The starting design is a nanobody (VHH) modelled against an EthD domain-containing protein from Hypocreomycetidae. All structures here are computed, and every statement about binding is inferred from them rather than measured.

Target sequence: MPSSTLTVLYPALKGEGDKFDLDYYLSTHMKIAREAWLGLGLINYQIINFTSGAAGAESAFSVAAVLTFDSADGAKSIGTAAETKAVLADVPNFTNVQPSLLFGDVREQWSKQ

Starting nanobody: EVQLVESGGGVVQPGGSLRLSCAASGFTLSDYVMYWYRQAAGIERELIASILKPGSTDYADSVKGRFTISRDNSENTMYLQMNSLRAEDTGLYYCVKKLFLFFSGREPENVWGQGTLVTVSS

Folding the sequences together gives this model.
Amino acid sequence: MPSSTLTVLYPALKGEGDKFDLDYYLSTHMKIAREAWLGLGLINYQIINFTSGAAGAESAFSVAAVLTFDSADGAKSIGTAAETKAVLADVPNFTNVQPSLLFGDVREQWSKQ
Amino acid sequence: EVQLVESGGGVVQPGGSLRLSCAASGFTLSDYVMYWYRQAAGIERELIASILKPGSTDYADSVKGRFTISRDNSENTMYLQMNSLRAEDTGLYYCVKKLFLFFSGREPENVWGQGTLVTVSS
């Protein structure tokens, strides 16, 4: 059974007024998301704080969350799940920038060891 | 229906103060990211203050220390206290509700009030 992913990409913070509270995101928002989605097949995630693009270029994105679910339809099921309401309602607590949501199938997972 | 109605604009001398109000209807103001923008004649709209859902605030450098954004949840109203006003603060002031879209393919469009005019002149 292939795993699926939800990737949440926040755009680069471009000038005055764009905010992203990473401490709140890590300490509170991700706990809310974990609690809401664990029963929907969430098995792991990574939070990436982008530091640069290639060759020191400015990154187009500030933060990503890559969340992996234990079934092919798991990530997409988030969009209609009642549990997701609490996760979405929390977004204004840490940011004013609009994320992009990307769904994917996991085609390979390799790890040293 | 969602509505934002600004009030409190007027004519004031340099160094004076005004308090702008933004009355919200059709939604609970404290659940959303809210902004104040201003627009001087011939210039792009400028974001000058924001308040996030938990109440944290941010300001443009041009107004920092002189303007204070706040809200009163029992009145569903946002405020902008403007002190030490200068001629360059003259403009049309808008309150703005930030919208988020999830699981959609479109960019959100924020909701804007009609604006209230502030004129700073001697």

Residues are numbered sequentially along each chain, not by an antibody scheme. The binder's CDR3 loop lays Phe100, Phe102 and Phe103 across a largely hydrophobic surface of target helices and strand. Lys53 and Pro54 in CDR2 sit against the target's helical Pro92–Asn93 stretch, while Val33 and Tyr35 in CDR1 meet target Asn96. The framework reaches the target loop holding Glu16 and Gly17. This design is the current lead as the trials begin.

## Trial 1: F102Y

The swap adds a hydroxyl to binder Phe102, whose ring rests against target Leu88, Val91, Pro99 and Leu101. Predicted affinity falls sharply. No reliable bound structure emerges, plausibly because this nonpolar patch offers a buried hydroxyl no partner.

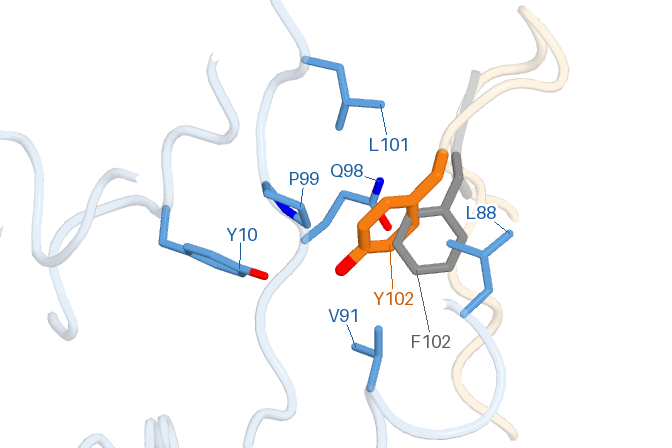
F102Y, with the old side chain in gray, the new one in orange, and target residues including Leu88, Val91, Pro99 and Leu101 in blue. In every panel, a dashed line is a polar contact in that particular model; the text goes by what most predictions agree on, which may be fewer bonds.

## Trial 2: K53G/F100Y

Binder Lys53 hydrogen-bonds to the backbone of target Ala89 and Pro92, and binder Phe100 covers target Val91, Pro92, Thr95, Asn96 and Gln98. Removing the first side chain and adding a hydroxyl to the second ranks far worse. The variant cannot be placed with confidence, and either swap could be responsible.

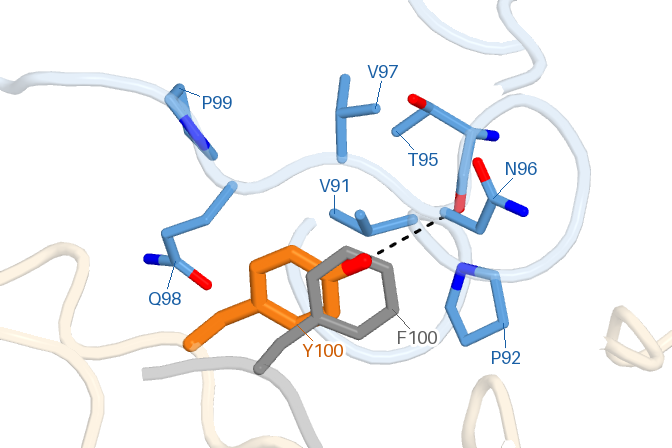
F100Y among target Val91, Pro92 and Thr95 through Pro99.

## Trial 3: S56N/P108E

Ser56 in CDR2 grazes target Lys19, while Pro108 in CDR3 leans on target Gln98. This pair of swaps underperforms badly in silico. Its binding position is uncertain; losing proline's rigidity may loosen CDR3, though the two effects are not separated.

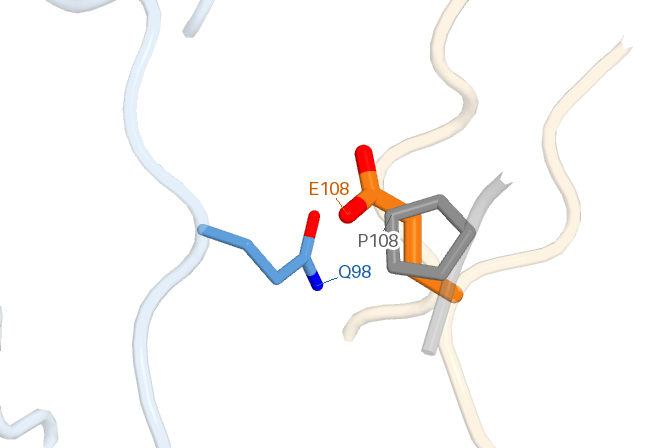
P108E beside target Gln98.

## Trial 4: L99E

Leu99 in CDR3, which only brushes target Gln98, becomes a negatively charged glutamate. The swap is predicted to boost binding greatly, and this variant becomes the current lead. Glu99 makes the same marginal contact, so the interface does not explain the gain. A polar side chain may simply suit this part of the loop.

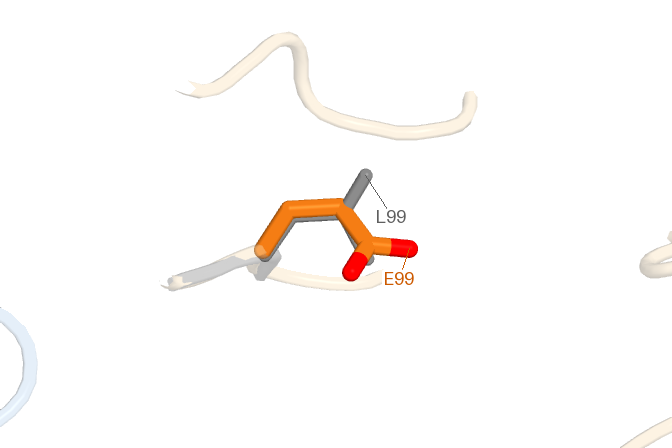
L99E, with no target residue near enough to draw.

## Trial 5: D31E/L101R

Asp31 in CDR1 skims target Pro92, and Leu101 in CDR3 hydrogen-bonds through its backbone to target Gln98. With glutamate and arginine in their places, predicted affinity holds about level, and neither is kept. Both contacts persist, and binder Asp58 gains a hydrogen bond to target Gly17. A backbone bond probably depends little on its side chain.

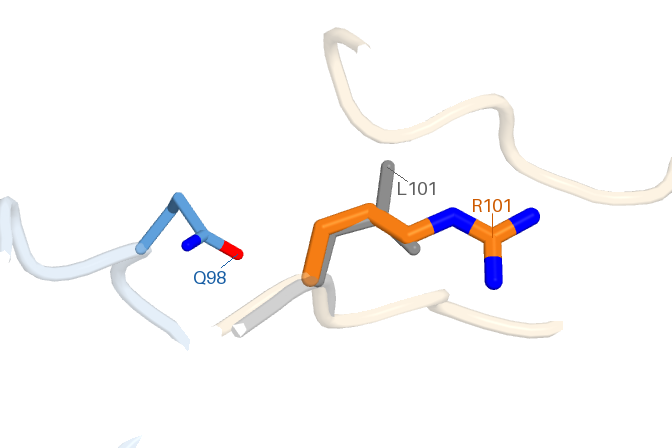
L101R next to target Gln98.

## Trial 6: P108L

Leucine replaces binder Pro108, the CDR3 residue lying against target Gln98. The variant ranks far worse than the current lead. It has no dependable bound arrangement, suggesting that proline's ring supports a loop shape that a flexible hydrophobic residue cannot.

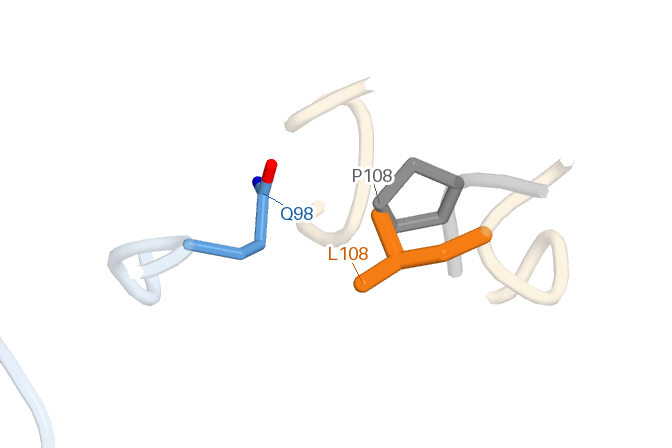
P108L near target Gln98, with the variant overlaid on the earlier design's pose.

## Trial 7: V33I/P54R

Binder Val33 touches target Pro92 and Asn96, and binder Pro54 touches target Asn93. Enlarging both leaves the ranking essentially unchanged, so the current lead stays. Ile33 keeps the same partners, while Arg54 forms a salt bridge with target Asp21, meets Tyr24 and bonds to the Asn93 backbone. Losses may offset this: binder Lys53 gives up its backbone bond with target Pro92, and binder Phe100 leaves target Thr95.

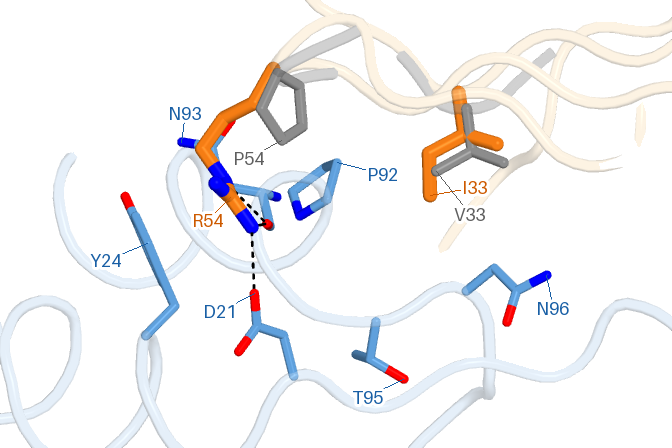
V33I/P54R with target Asp21, Tyr24, Pro92, Asn93 and Asn96.

## Trial 8: K53L

Binder Lys53, which lies along target Pro92 and Asn93 and bonds to the Ala89 backbone, becomes leucine. This is predicted to diminish binding severely. No convincing complex results. Leucine has no amine to donate a hydrogen bond to the target helix, a likely cause.

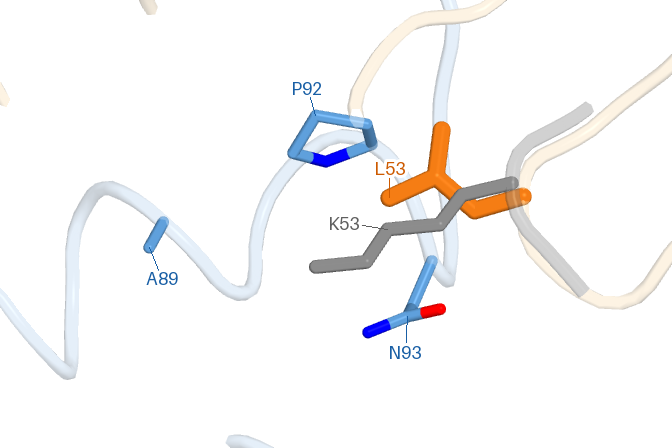
K53L superimposed on the earlier design's pose, by target Ala89, Pro92 and Asn93.

## Trial 9: K98Y

Tyrosine replaces Lys98, a CDR3 residue in only faint contact with target Asn96 and Gln98. Predicted affinity falls steeply. Yet Tyr98 rests on Asn96 and bonds to the Gln98 backbone, and CDR2 gains contacts too. These changes do not account for the result; lysine may matter to the binder's own structure.

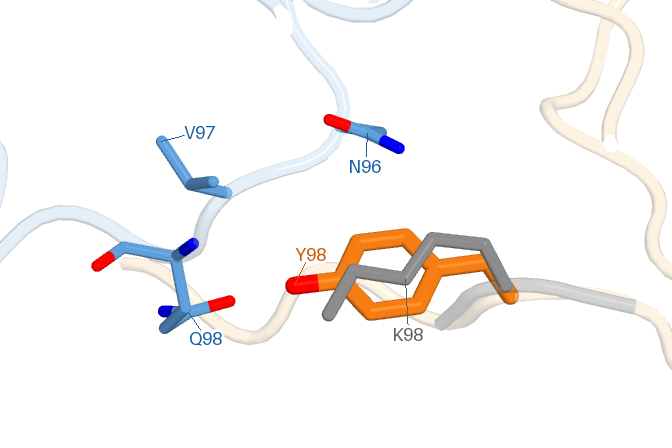
K98Y facing target Asn96, Val97 and Gln98.

## Trial 10: L101H/E107N

Both swaps lie in CDR3, where Leu101 makes its backbone bond to target Gln98 and Glu107 has no lasting target contact. The variant performs about like the current lead in silico and is not kept. His101 retains the bond and Asn107 stays free, again suggesting that binder position 101 works through its backbone.

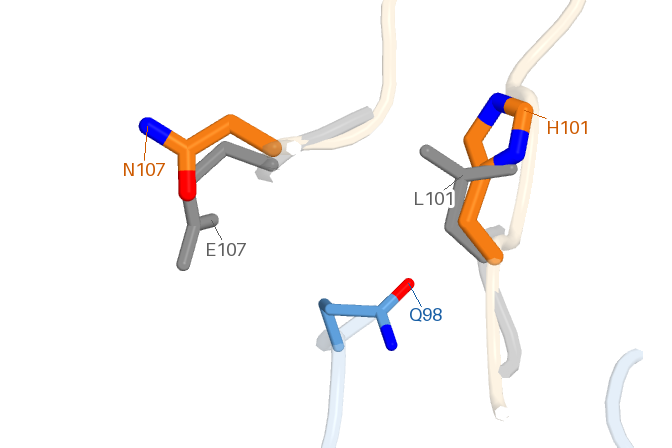
L101H/E107N shown with target Gln98.

## Trial 11: K53G/F100Y

These swaps return, now alongside Glu99, altering the binder lysine that bonds to target Ala89 and the phenylalanine spanning target Val91 to Gln98. The variant ranks far worse. Gly53 keeps only the backbone bond with target Pro92, while Tyr100 bonds to the target Thr95 backbone but no longer presses against Thr95 or Gln98. Lost contact at either site could explain the drop.

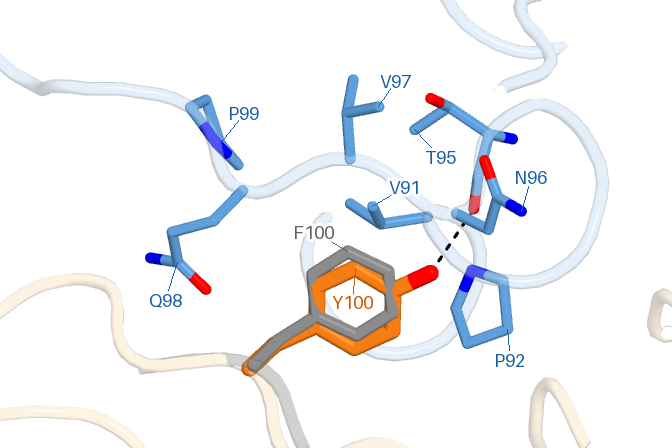
F100Y against target Val91, Pro92, Thr95, Asn96 and Gln98.

## Trial 12: F102L/E107R

Binder Phe102 occupies the patch around target Leu88 and Val91, whereas binder Glu107 has no regular target partner. Shrinking the first and reversing the charge of the second is predicted to diminish binding greatly. Leu102 loses target Val91, although binder Phe103 picks up target Leu6, and Arg107 remains unengaged. An underfilled patch seems likely, but a charge effect cannot be excluded.

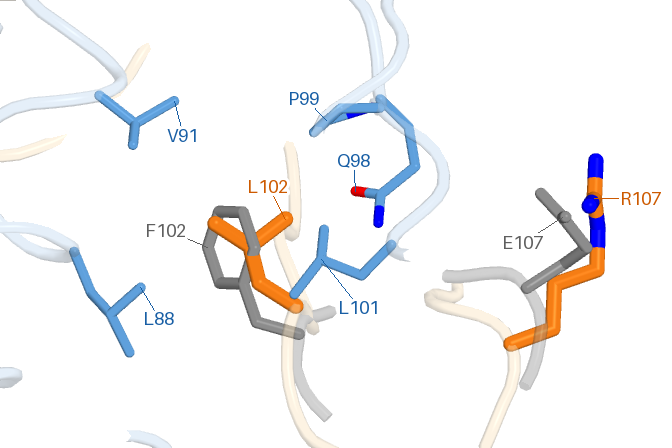
F102L/E107R with target Leu88, Val91, Gln98, Pro99 and Leu101.

## Trial 13: F100S

A small, polar serine replaces binder Phe100, which bridges the target's helical Val91 and Pro92 and its loop residues Thr95, Asn96 and Gln98. The variant underperforms by a wide margin in silico. It finds no well-defined position, probably because serine cannot cover the surface that the ring did.

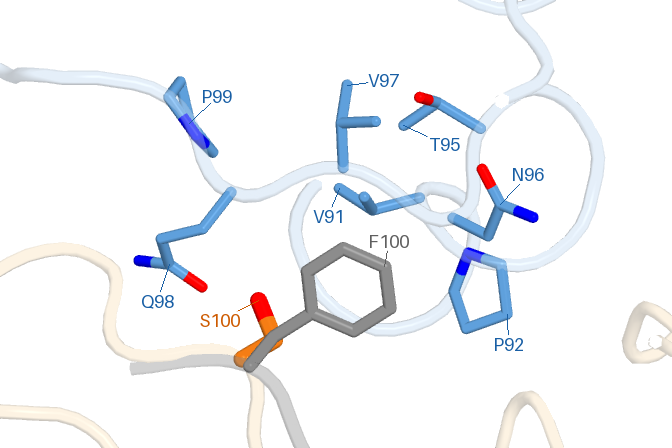
F100S amid target Val91, Pro92 and Thr95 through Pro99.

## Trial 14: D58E/P108T

In the current lead, Asp58 of CDR2 touches target Lys19, and Pro108 of CDR3 touches target Gln98. With glutamate and threonine there, the design ranks worse. Glu58 also reaches target Gly17, but Thr108 loses steady contact. Hydrogen bonds around target Asn96 rearrange, and binder Lys53 loses its bond to target Ala89. The missing proline may contribute, as trial 6 would suggest.

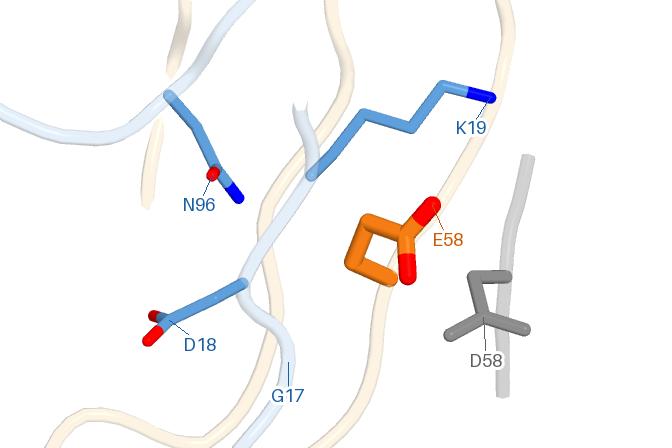
D58E near target Gly17, Asp18, Lys19 and Asn96.

## Trial 15: F102L/P108L

Leucines replace binder Phe102, on the patch around target Val91, and binder Pro108, beside target Gln98. Predicted affinity falls far below that of the current lead. The complex is too uncertain to interpret. P108L alone already caused a large drop, so this says little about Leu102.

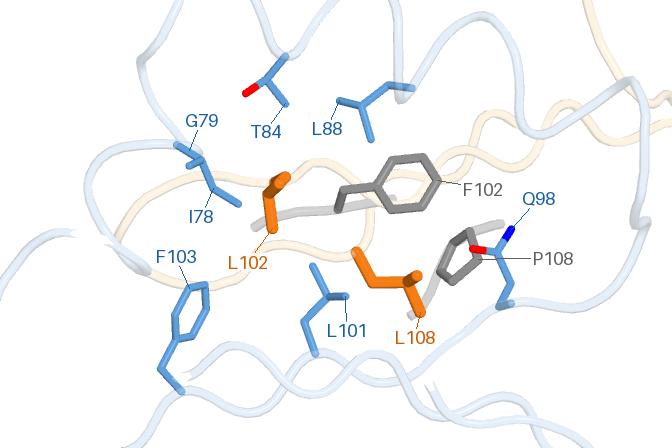
F102L/P108L with target residues including Leu88, Gln98, Leu101 and Phe103.

## Trial 16: K53M/L101H

Methionine replaces binder Lys53, the partner of target Ala89, Pro92 and Asn93, and histidine replaces binder Leu101, bonded to target Gln98. The pair underperforms heavily in silico. His101 keeps its backbone bond, but Met53 merely touches Pro92, without lysine's hydrogen bonds. Since His101 was tolerated in trial 10, the likelier cause is methionine, which has similar length to lysine but no amine.

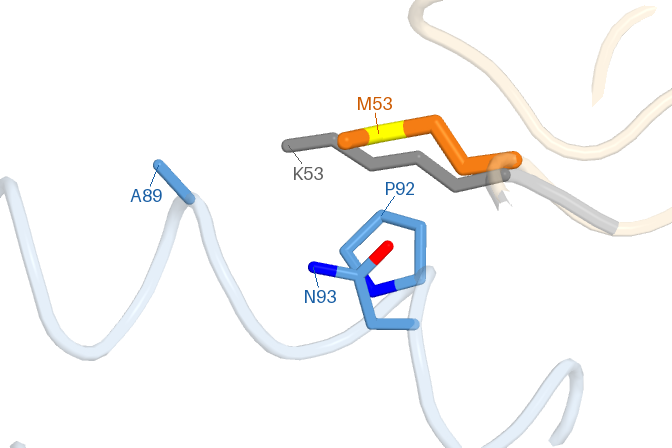
K53M alongside target Ala89, Pro92 and Asn93.

## Trial 17: F100A/F103Q

Binder Phe100 covers the region around target Pro92, and binder Phe103 nestles among target Ile78, Gly79, Thr84, Leu88, Leu101 and Phe103. Exchanging them for alanine and glutamine ranks far worse. No trustworthy bound model results, presumably because so much hydrophobic contact is removed, though each ring's share is unknown.

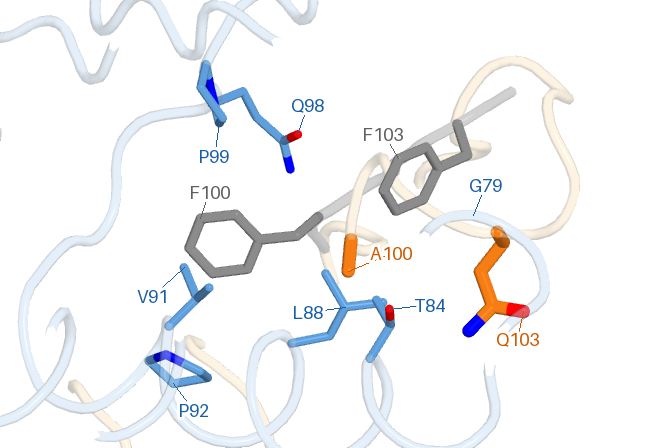
F100A/F103Q with target residues including Thr84, Leu88, Val91 and Pro92.

## Trial 18: P54N/D58N

Two CDR2 residues become asparagine: Pro54, resting on target Asn93, and Asp58, resting on target Lys19. The variant outperforms the current lead in silico and takes its place. Asn54 hydrogen-bonds with Asn93 through both side chain and backbone, Asn58 bonds to the target Glu16 backbone, and binder Leu52 gains contact with target Phe94. The new bonds and reduced negative charge near Glu16 may both help, but neither swap is tested alone.

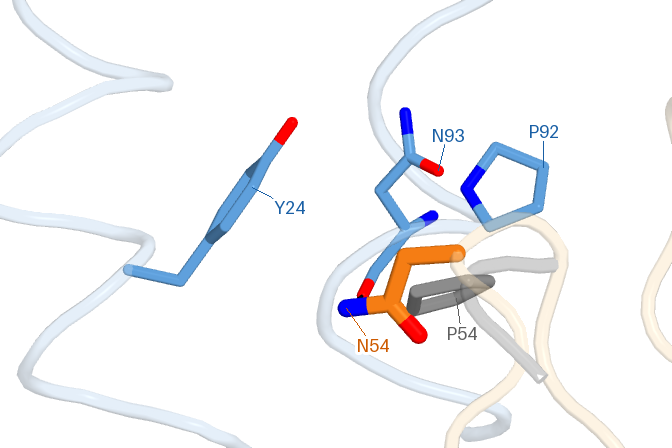
P54N beside target Tyr24, Pro92 and Asn93.

## Trial 19: L52Y/S56Y

In CDR2, Leu52 now lies against target Phe94 and Thr95, and Ser56 hydrogen-bonds to target Lys19. Tyrosines at both positions are predicted to diminish binding sharply. The binder's placement becomes unclear, perhaps because two bulky rings crowd a closely fitted loop.

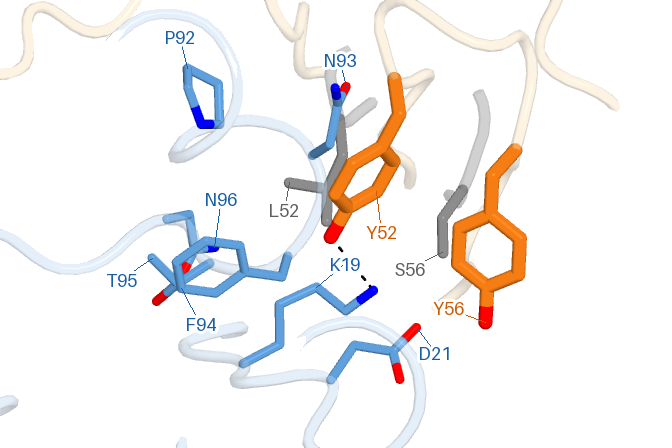
L52Y/S56Y with target Lys19, Asp21 and Pro92 through Asn96.

## The resulting design

The best design overall carries P54N/D58N/L99E. It ranks far better than the start, and its interface is predicted with confidence.

Final nanobody: EVQLVESGGGVVQPGGSLRLSCAASGFTLSDYVMYWYRQAAGIERELIASILKNGSTNYADSVKGRFTISRDNSENTMYLQMNSLRAEDTGLYYCVKKEFLFFSGREPENVWGQGTLVTVSS

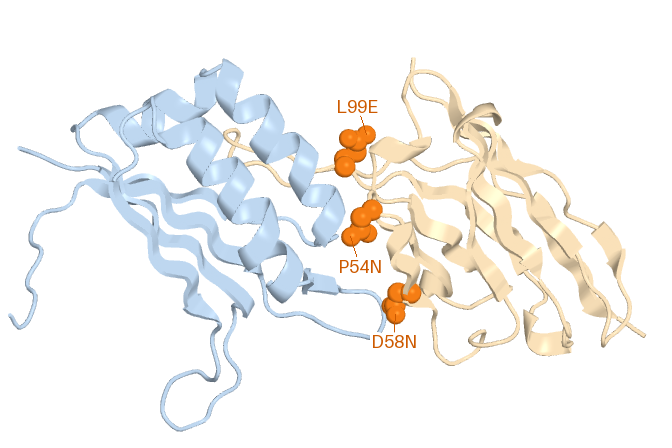
The whole final complex, with the target in pale blue, the binder in pale orange and side chains that differ from the start as orange spheres.

The predictions favor a binder that covers this target's hydrophobic surface with phenylalanines at CDR3 positions 100, 102 and 103. Single swaps argue against serine at 100 and even an added hydroxyl at 102; the case for 103 rests on its broad contacts and one paired swap. They also favor Lys53, whose amine can reach the target Ala89 backbone, and Pro108, which probably shapes CDR3.

Around that core, the favored binder residues are polar: glutamate at 99, lysine rather than tyrosine at 98, and asparagines together at 54 and 58, bonding to target Asn93 and Glu16. Binder position 101 contributes through its backbone and accepts arginine or histidine. The modelled results advise against shrinking the aromatic core, replacing Lys53 or Pro108, or placing bulky rings at both 52 and 56. They also caution against judging a swap by its new contacts alone, since these can appear while predicted affinity stays level or falls.